The target is a DNA-binding MarR family transcriptional regulator from Actinomycetes.

Target sequence: MQDDPAAGPAAELSVLLGPLRRKVLRRSRELAGLPDLPEAQVELLRLLAERGPLTPSQLAATLRLARSTISNLLRTTGAAGLTERAPGGGDLRVVSVSATAAALTLLARYDRASATTVASAAARLSAEERASLPALVAVVGRLLEVLDAEDGSRGEDDRAPGPMSDLGRRTR

Starting nanobody (VHH), numbered sequentially: QLQLVESGGGLVQAGGSMRLSCAASGSIYGKAMGWHRQAPGKQRELVAAIFAVVTRYDDSVKGRFTISRDNTKNTVYLQMNSLKVEDTAVYYCARSKYFNSPEEYWGQGTQVTVSS

Backbone model:
């Protein structure tokens, strides 16, 4: 029923997502004293936590970053104890990377700070506004599900990997 | 196909404590995990859920049950304290994409029996 994609509550929500995320992140880092990690490092760690172990080529493709940028991120996070080499297959020239337990702990700290920041802001809303939060959470969850399904069904299947990457589905 | 395996159930006296574990065969990071229970003659109900660090509880267990997760072990726990006979049920672990999302995977369940 969208006659004009630039009109209506969905469009209004879309222009608020950026400012909201930025304000929550800034406030969270200020209040919780989080390590001063560049956002690119946090994004790398979240990807590895969700889908690791991954090769540098896979990381570059998924994050849409240059291979040199990935190499620098891996060197820096590795030195900090946040990433590590995963045991590879028989090809010693191919190195997979995993997030460490320390990285998972750091990510939990980021998540906790964000939740605290939003909860503190929400406590300053009216009772009526707070009563609307459960419905908002449900709708946002549904939007995420819809967007996940579109990613899986849009021509992404034409990204045929090379033969080496298909060997990775081993029995375990 | 992700597998979820519950353990830790059994017989316990009212007032006692018990800890359930749910081991996943793959990553649970970035997913919502939940404990449900089904008592004899009743419908399965959500008891507790966790997404990242955020938790939810059914009112009947707040203050007595604690859900937690260890992403390094791909395991979710349910610590149950001050158990009541009414907590007797088969407890199931489940995974979904987000809070409020339909459950994608279920465990086989573990029996918890609370005797008076």
């Amino acid at each position: 029923m969208q006659d004009d994609p630039a009109a209506g509550p969905a469009a209004e929500l879309s222009v608020l997502l950026g400012p909201l995320r930025r304000k929550v992140l800034r406030r969270s880092r200020e209040l919780a004293g989080l390590p001063d990690l560049p956002e690119a490092q946090v994004e790398l760690l979240r990807l590895l936590a969700e889908r690791g172990p991954l090769t540098p080529s896979q990381l570059a493709a998924t994050l849409r970053l240059a291979r040199s940028t990935i190499s620098n991120l891996l060197r820096t996070t590795g030195a900090a104890g946040l990433t590590e080499r995963a045991p590879g297959g028989g090809d010693l020239r191919v190195v997979s990377v995993s997030a460490t337990a320390a990285a998972l702990t750091l990510l939990a700290r980021y998540d906790r700070a964000s939740a605290t920041t939003v909860a503190s802001a929400a406590a300053r809303l009216s009772a009526e506004e707070r009563a609307s939060l459960p419905a908002l959470v449900a709708v946002v969850g549904r939007l995420l599900e819809v967007l996940d399904a579109e990613d899986g069904s849009r021509g992404e299947d034409d990204r045929a990997p090379g033969p080496m990457s298909d060997l990775g589905r081993r029995t375990r | 196909q992700l597998q979820l395996v519950e353990s830790g159930g059994g017989l316990v006296q009212a007032g006692g404590s018990m800890r359930l574990s749910c081991a996943a065969s793959g990553s649970i990071y970035g997913k919502a995990m939940g404990w449900h229970r089904q008592a004899p003659g009743k419908q399965r109900e959500l008891v507790a859920a966790i997404f990242a660090v955020v938790t939810r509880y059914d009112d009947s267990v707040k203050g007595r049950f604690t859900i937690s997760r260890d992403n390094t072990k791909n395991t979710v726990y349910l610590q149950m304290n001050s158990l009541k006979v009414e907590d007797t049920a088969v407890y199931y672990c489940a995974r979904s994409k987000y809070f409020n999302s339909p459950e994608e995977y279920w465990g086989q369940g573990t029996q918890v029996t609370v005797s008076s």

All structures and outcomes below are computed predictions, and none has been measured in an experiment.

## Design 1: A52S

Binder A52, in CDR2, rests against target D111. With serine in its place, predicted binding is stronger, and A52S enters the working design. The new hydroxyl forms a hydrogen bond to D111, probably suiting the carboxylate better than a methyl group does. The binder also shifts, and its Y29 loses contact with target L107.

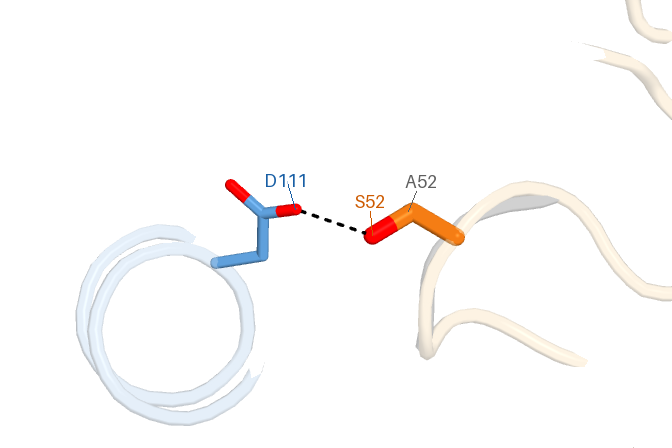
A52S beside target D111, with the old binder laid onto the new pose, the old side chain in gray, the new one in orange and the target in blue. The close-ups each come from a single predicted structure, whose polar contacts are dashed; the text follows the consensus of the predictions, so the two can differ.

## Design 2: Y98W

In CDR3, binder Y98 lies against target L144, E145 and D148 and hydrogen-bonds to D148. Tryptophan weakens predicted binding, so tyrosine stays. W98 still meets L144 and E145 and bonds to D148, but its packing against D148 is lost, as is the contact between binder V53 and target A108. The larger ring may fit only by displacing the binder.

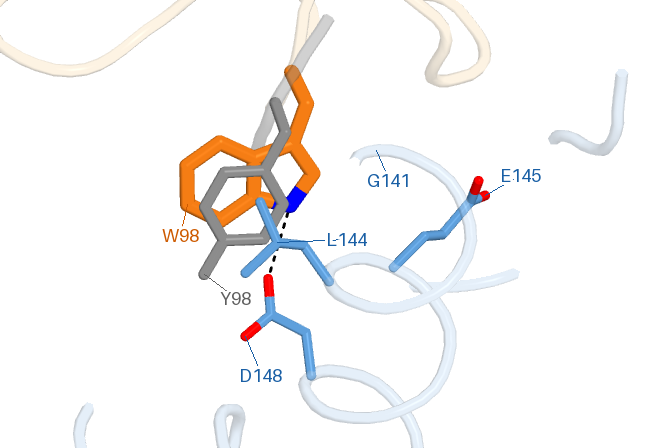
Y98W with target G141, L144, E145 and D148.

## Design 3: E103Y

Binder E103, in CDR3, forms salt bridges with R170 and R172 at the target's C-terminus. Predicted binding is about the same with tyrosine, and the substitution is not kept. Y103 finds no stable partner on the target, which suggests that the lost salt bridges contribute little.

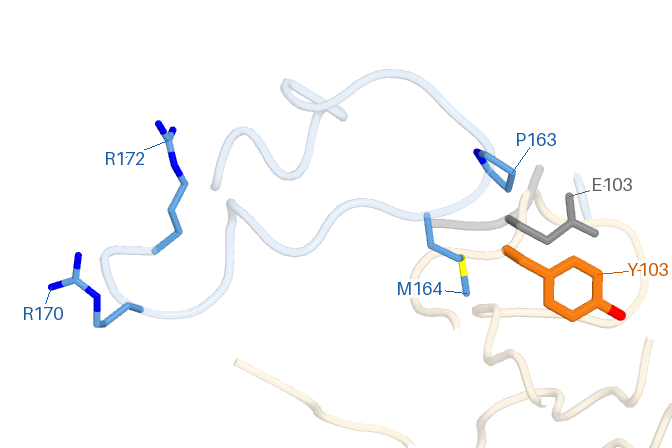
E103Y with target P163, M164, R170 and R172.

## Design 4: Y29D

Binder Y29, in CDR1, hydrogen-bonds to target R46 and sits against A49 and E50. Aspartate makes predicted binding far weaker and is discarded. The binder can no longer be placed reliably, so its new contacts are unknown. Losing the ring and bringing a negative charge near target E50 are both plausible causes.

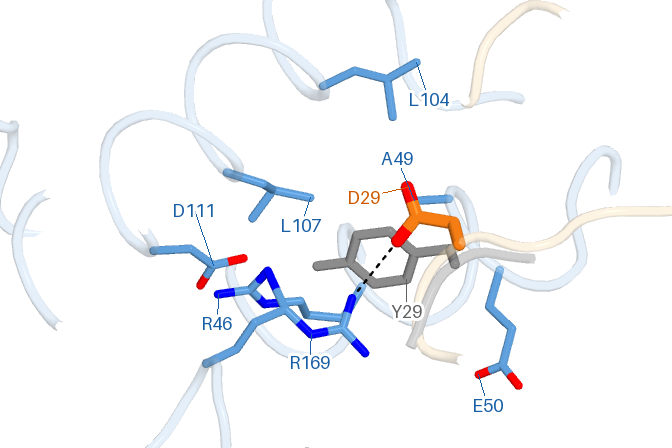
Y29D with target residues including R46, A49 and E50.

## Design 5: Y98L

Leucine replaces the binder's CDR3 tyrosine, whose side chain spans target L144, E145 and D148. The result is much weaker predicted binding, and Y98 is retained. L98 touches only target G141, the hydrogen bond to D148 disappears, and binder V53 leaves target A108. A shorter, branched side chain seems unable to cover the same stretch of helix.

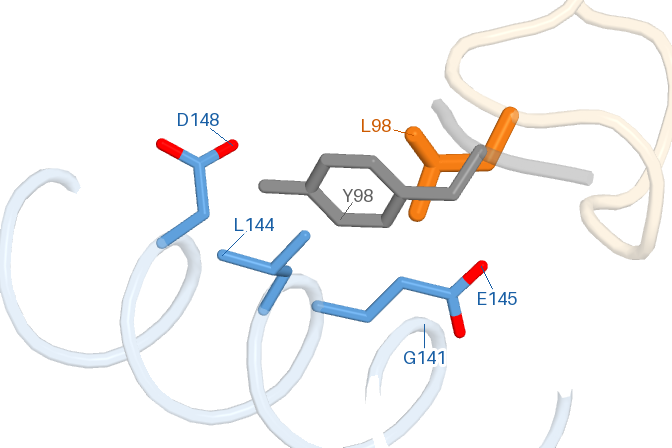
Y98L with target G141, L144, E145 and D148.

## Design 6: S101Y

Binder S101, in CDR3, hydrogen-bonds to target E145 and has a backbone hydrogen bond with R172. Predicted binding is far weaker with tyrosine, so serine remains. Y101 leans on E145 but makes neither bond, and binder Y98 loses its own contact with E145. The bulky ring probably disrupts an arrangement that a small hydroxyl side chain supports.

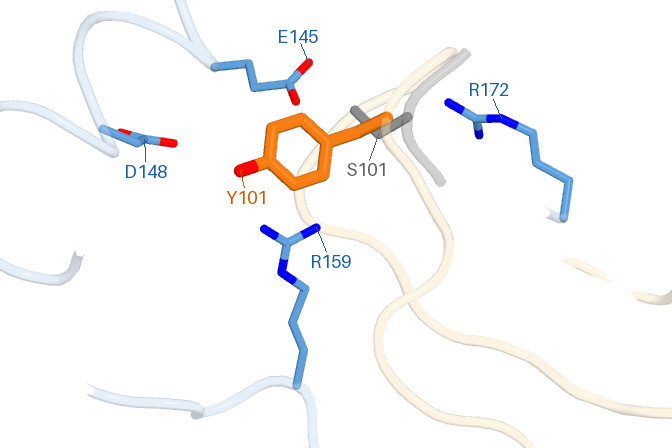
S101Y with target E145, D148, R159 and R172.

## Design 7: Y29L

This substitution puts leucine in place of the CDR1 tyrosine that contacts target R46, A49 and E50. Predicted binding weakens sharply, and the working design keeps Y29. L29 touches target A49 and L104, giving up the E50 contact and the hydrogen bond to R46. Hydrophobicity alone appears insufficient on this partly charged surface.

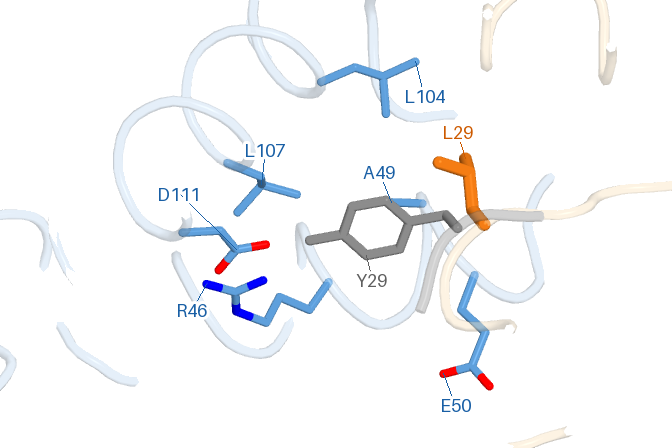
Y29L with target residues including R46, A49, E50 and L104.

## Design 8: Y98G

Glycine removes the CDR3 side chain that meets target L144, E145 and D148. This design has much weaker predicted binding and is dropped. G98 makes no lasting contact with the target. In the shifted complex, binder V53 loses target A108, while binder L46 gains target L167, apparently too little to offset the missing ring and hydrogen bond.

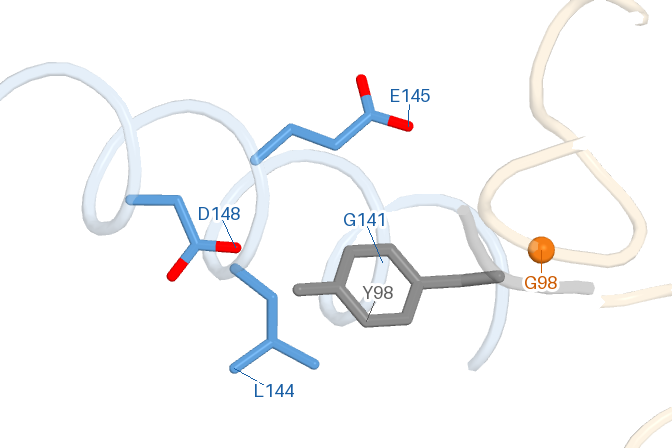
Y98G with target G141, L144, E145 and D148.

## Design 9: T55P

Binder T55 lies in CDR2 and has no consistent contact with the target. Proline gives stronger predicted binding, and T55P joins A52S in the working design. The binder shifts, but P55 does not engage the target either, so its contacts do not explain the gain. Proline restricts the backbone and might favor a useful loop shape.

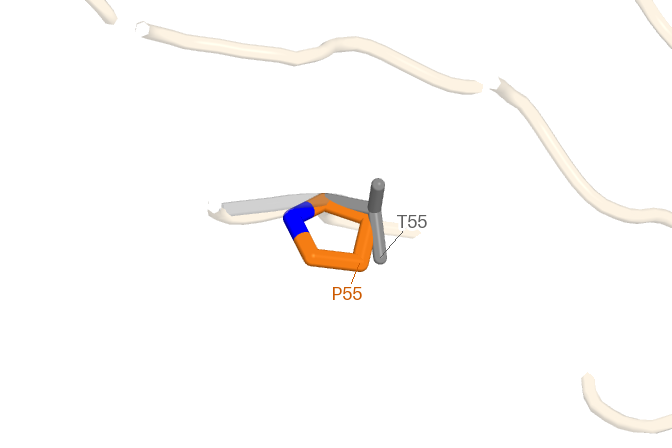
T55P, with no target residue close enough to be drawn.

## Design 10: N100D

In CDR3, binder N100 rests on target A138. Changing it to aspartate leaves predicted binding essentially unchanged, and asparagine is kept. D100 only grazes target V137 and A138. These nonpolar side chains offer a carboxylate no partner, and the looser contact seems to cost little.

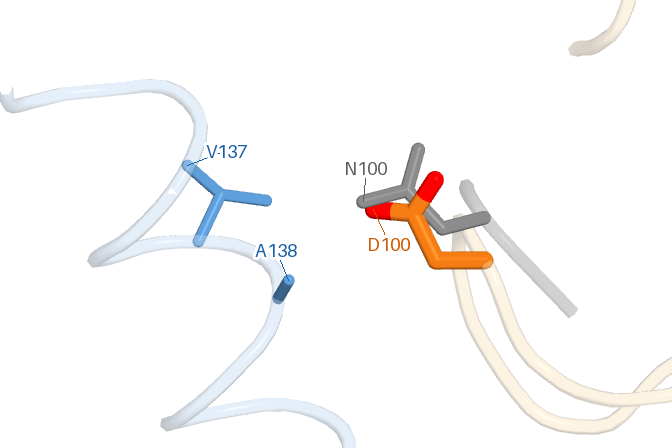
N100D with target V137 and A138.

## Design 11: Y98H

In the working design, binder Y98 contacts target L144 and E145 and hydrogen-bonds to D148. With histidine, predicted binding is far weaker, and the substitution is set aside. H98 retains only the L144 contact. Although aromatic and able to form hydrogen bonds, its smaller ring probably lacks the reach of tyrosine.

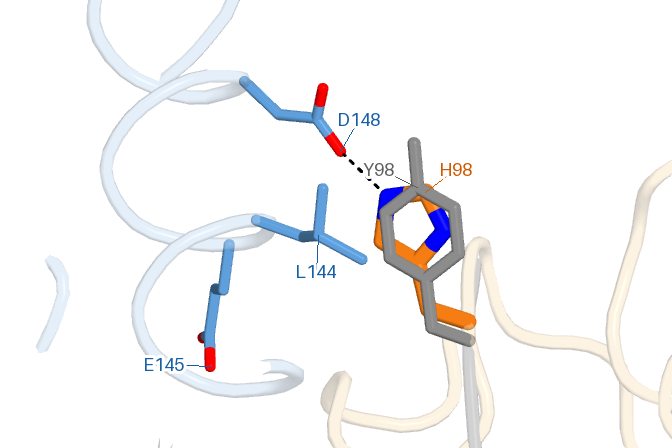
Y98H with target L144, E145 and D148, the old binder laid onto the new pose.

## Design 12: Y98F

Phenylalanine removes just the hydroxyl from binder Y98, which bonds to target D148 while lying against L144 and E145. Predicted binding is weaker, so tyrosine again stays. F98 preserves the L144 and E145 contacts but lacks the hydrogen bond. The penalty is smaller than with leucine, glycine or histidine, suggesting that both ring and hydroxyl contribute.

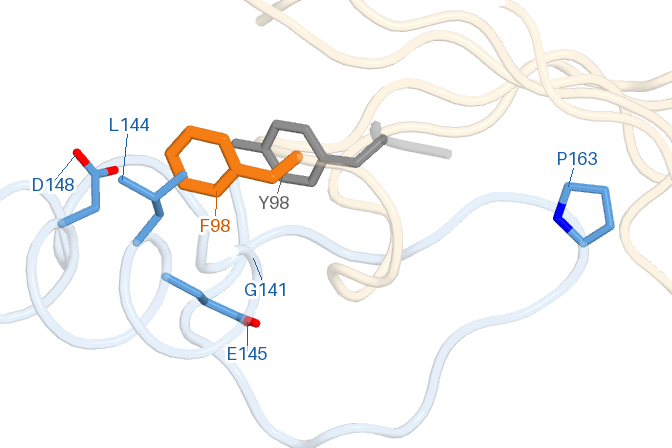
Y98F with target residues including L144, E145 and D148.

## Design 13: E103P

Since the addition of T55P, binder E103 in CDR3 has no persistent target contact. Proline makes no appreciable difference to predicted binding and is not carried forward. P103 likewise stays unengaged. Together with E103Y, this points to a tolerant position.

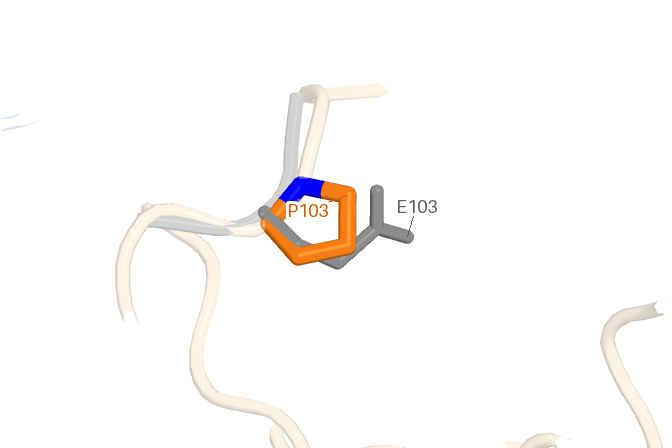
E103P, with the old binder laid onto the new pose and no target residue near enough to be drawn.

## Design 14: K31H

Binder K31, in CDR1, forms a salt bridge with target E50. Predicted binding holds roughly level with histidine, and lysine remains in the working design. H31 lies against E50 without the salt bridge. Either this contact compensates, or the charge pair adds little in the first place.

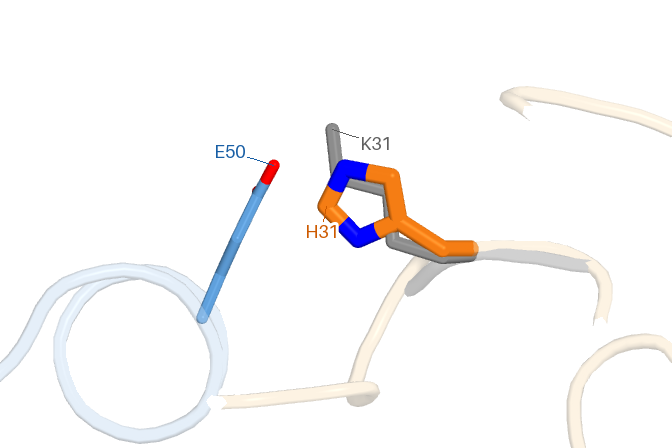
K31H with target E50, the old binder laid onto the new pose.

## Design 15: V53A

Binder V53, in CDR2, nestles against target A108, D111 and R112. Trimming it to alanine weakens predicted binding, so valine is kept. A53 still touches D111 and R112 but not A108, and binder N100 loses contact with target A138. Valine's extra methyl groups likely fill space along the helix and help seat the binder.

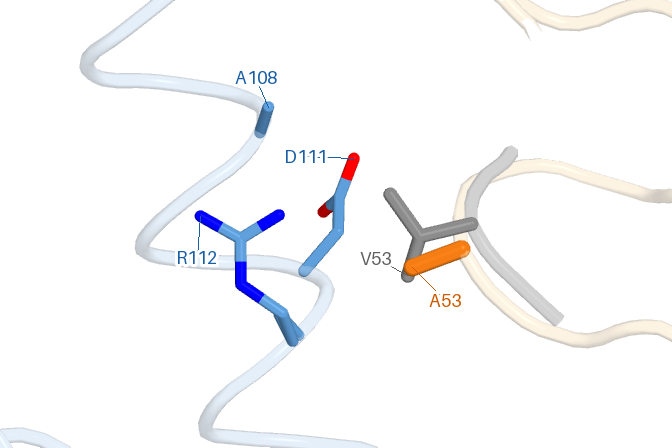
V53A with target A108, D111 and R112.

## The final design and what the target favors

The best design overall is A52S/T55P, with far stronger predicted binding than the starting nanobody.

Final sequence: QLQLVESGGGLVQAGGSMRLSCAASGSIYGKAMGWHRQAPGKQRELVAAIFSVVPRYDDSVKGRFTISRDNTKNTVYLQMNSLKVEDTAVYYCARSKYFNSPEEYWGQGTQVTVSS

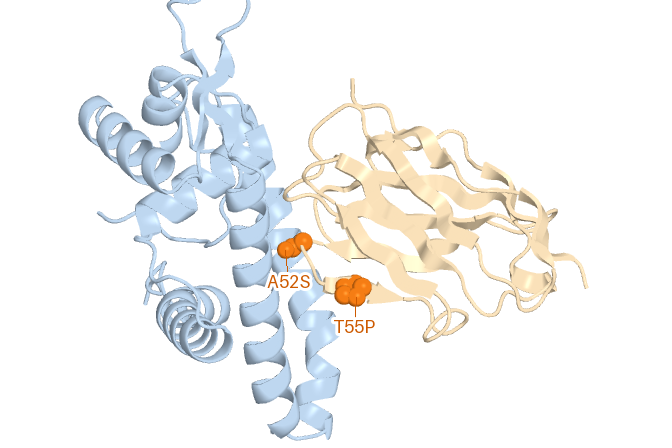
The final complex, with the target in pale blue, the binder in pale orange and the side chains changed by A52S/T55P as orange spheres.

The predictions favor an interface anchored by binder Y29 and Y98, each combining a broad ring with a hydrogen-bonding hydroxyl. Y29 bonds to target R46 and lies against A49, E50 and L107. Y98 covers target L144 and E145 and bonds to D148. Every replacement tried at either position weakens predicted binding, with phenylalanine and tryptophan at 98 doing the least harm.

Around these anchors, the predictions favor small hydroxyl side chains facing acidic residues: binder S52 at target D111, and binder S101 at target E145. In CDR2, they also prefer the nonpolar bulk of valine at 53 and proline at 55, although the proline's role remains unexplained. Binder positions 31, 100 and 103 tolerate the substitutions tried. Binder S27 bonds to the backbone of target A49, and framework residue T72 touches target A101 and L104, but their importance is untested.

The changes to avoid, according to the predictions, are smaller or nonaromatic side chains at binder positions 29 and 98, a bulky ring at 101 and a shortened side chain at 53.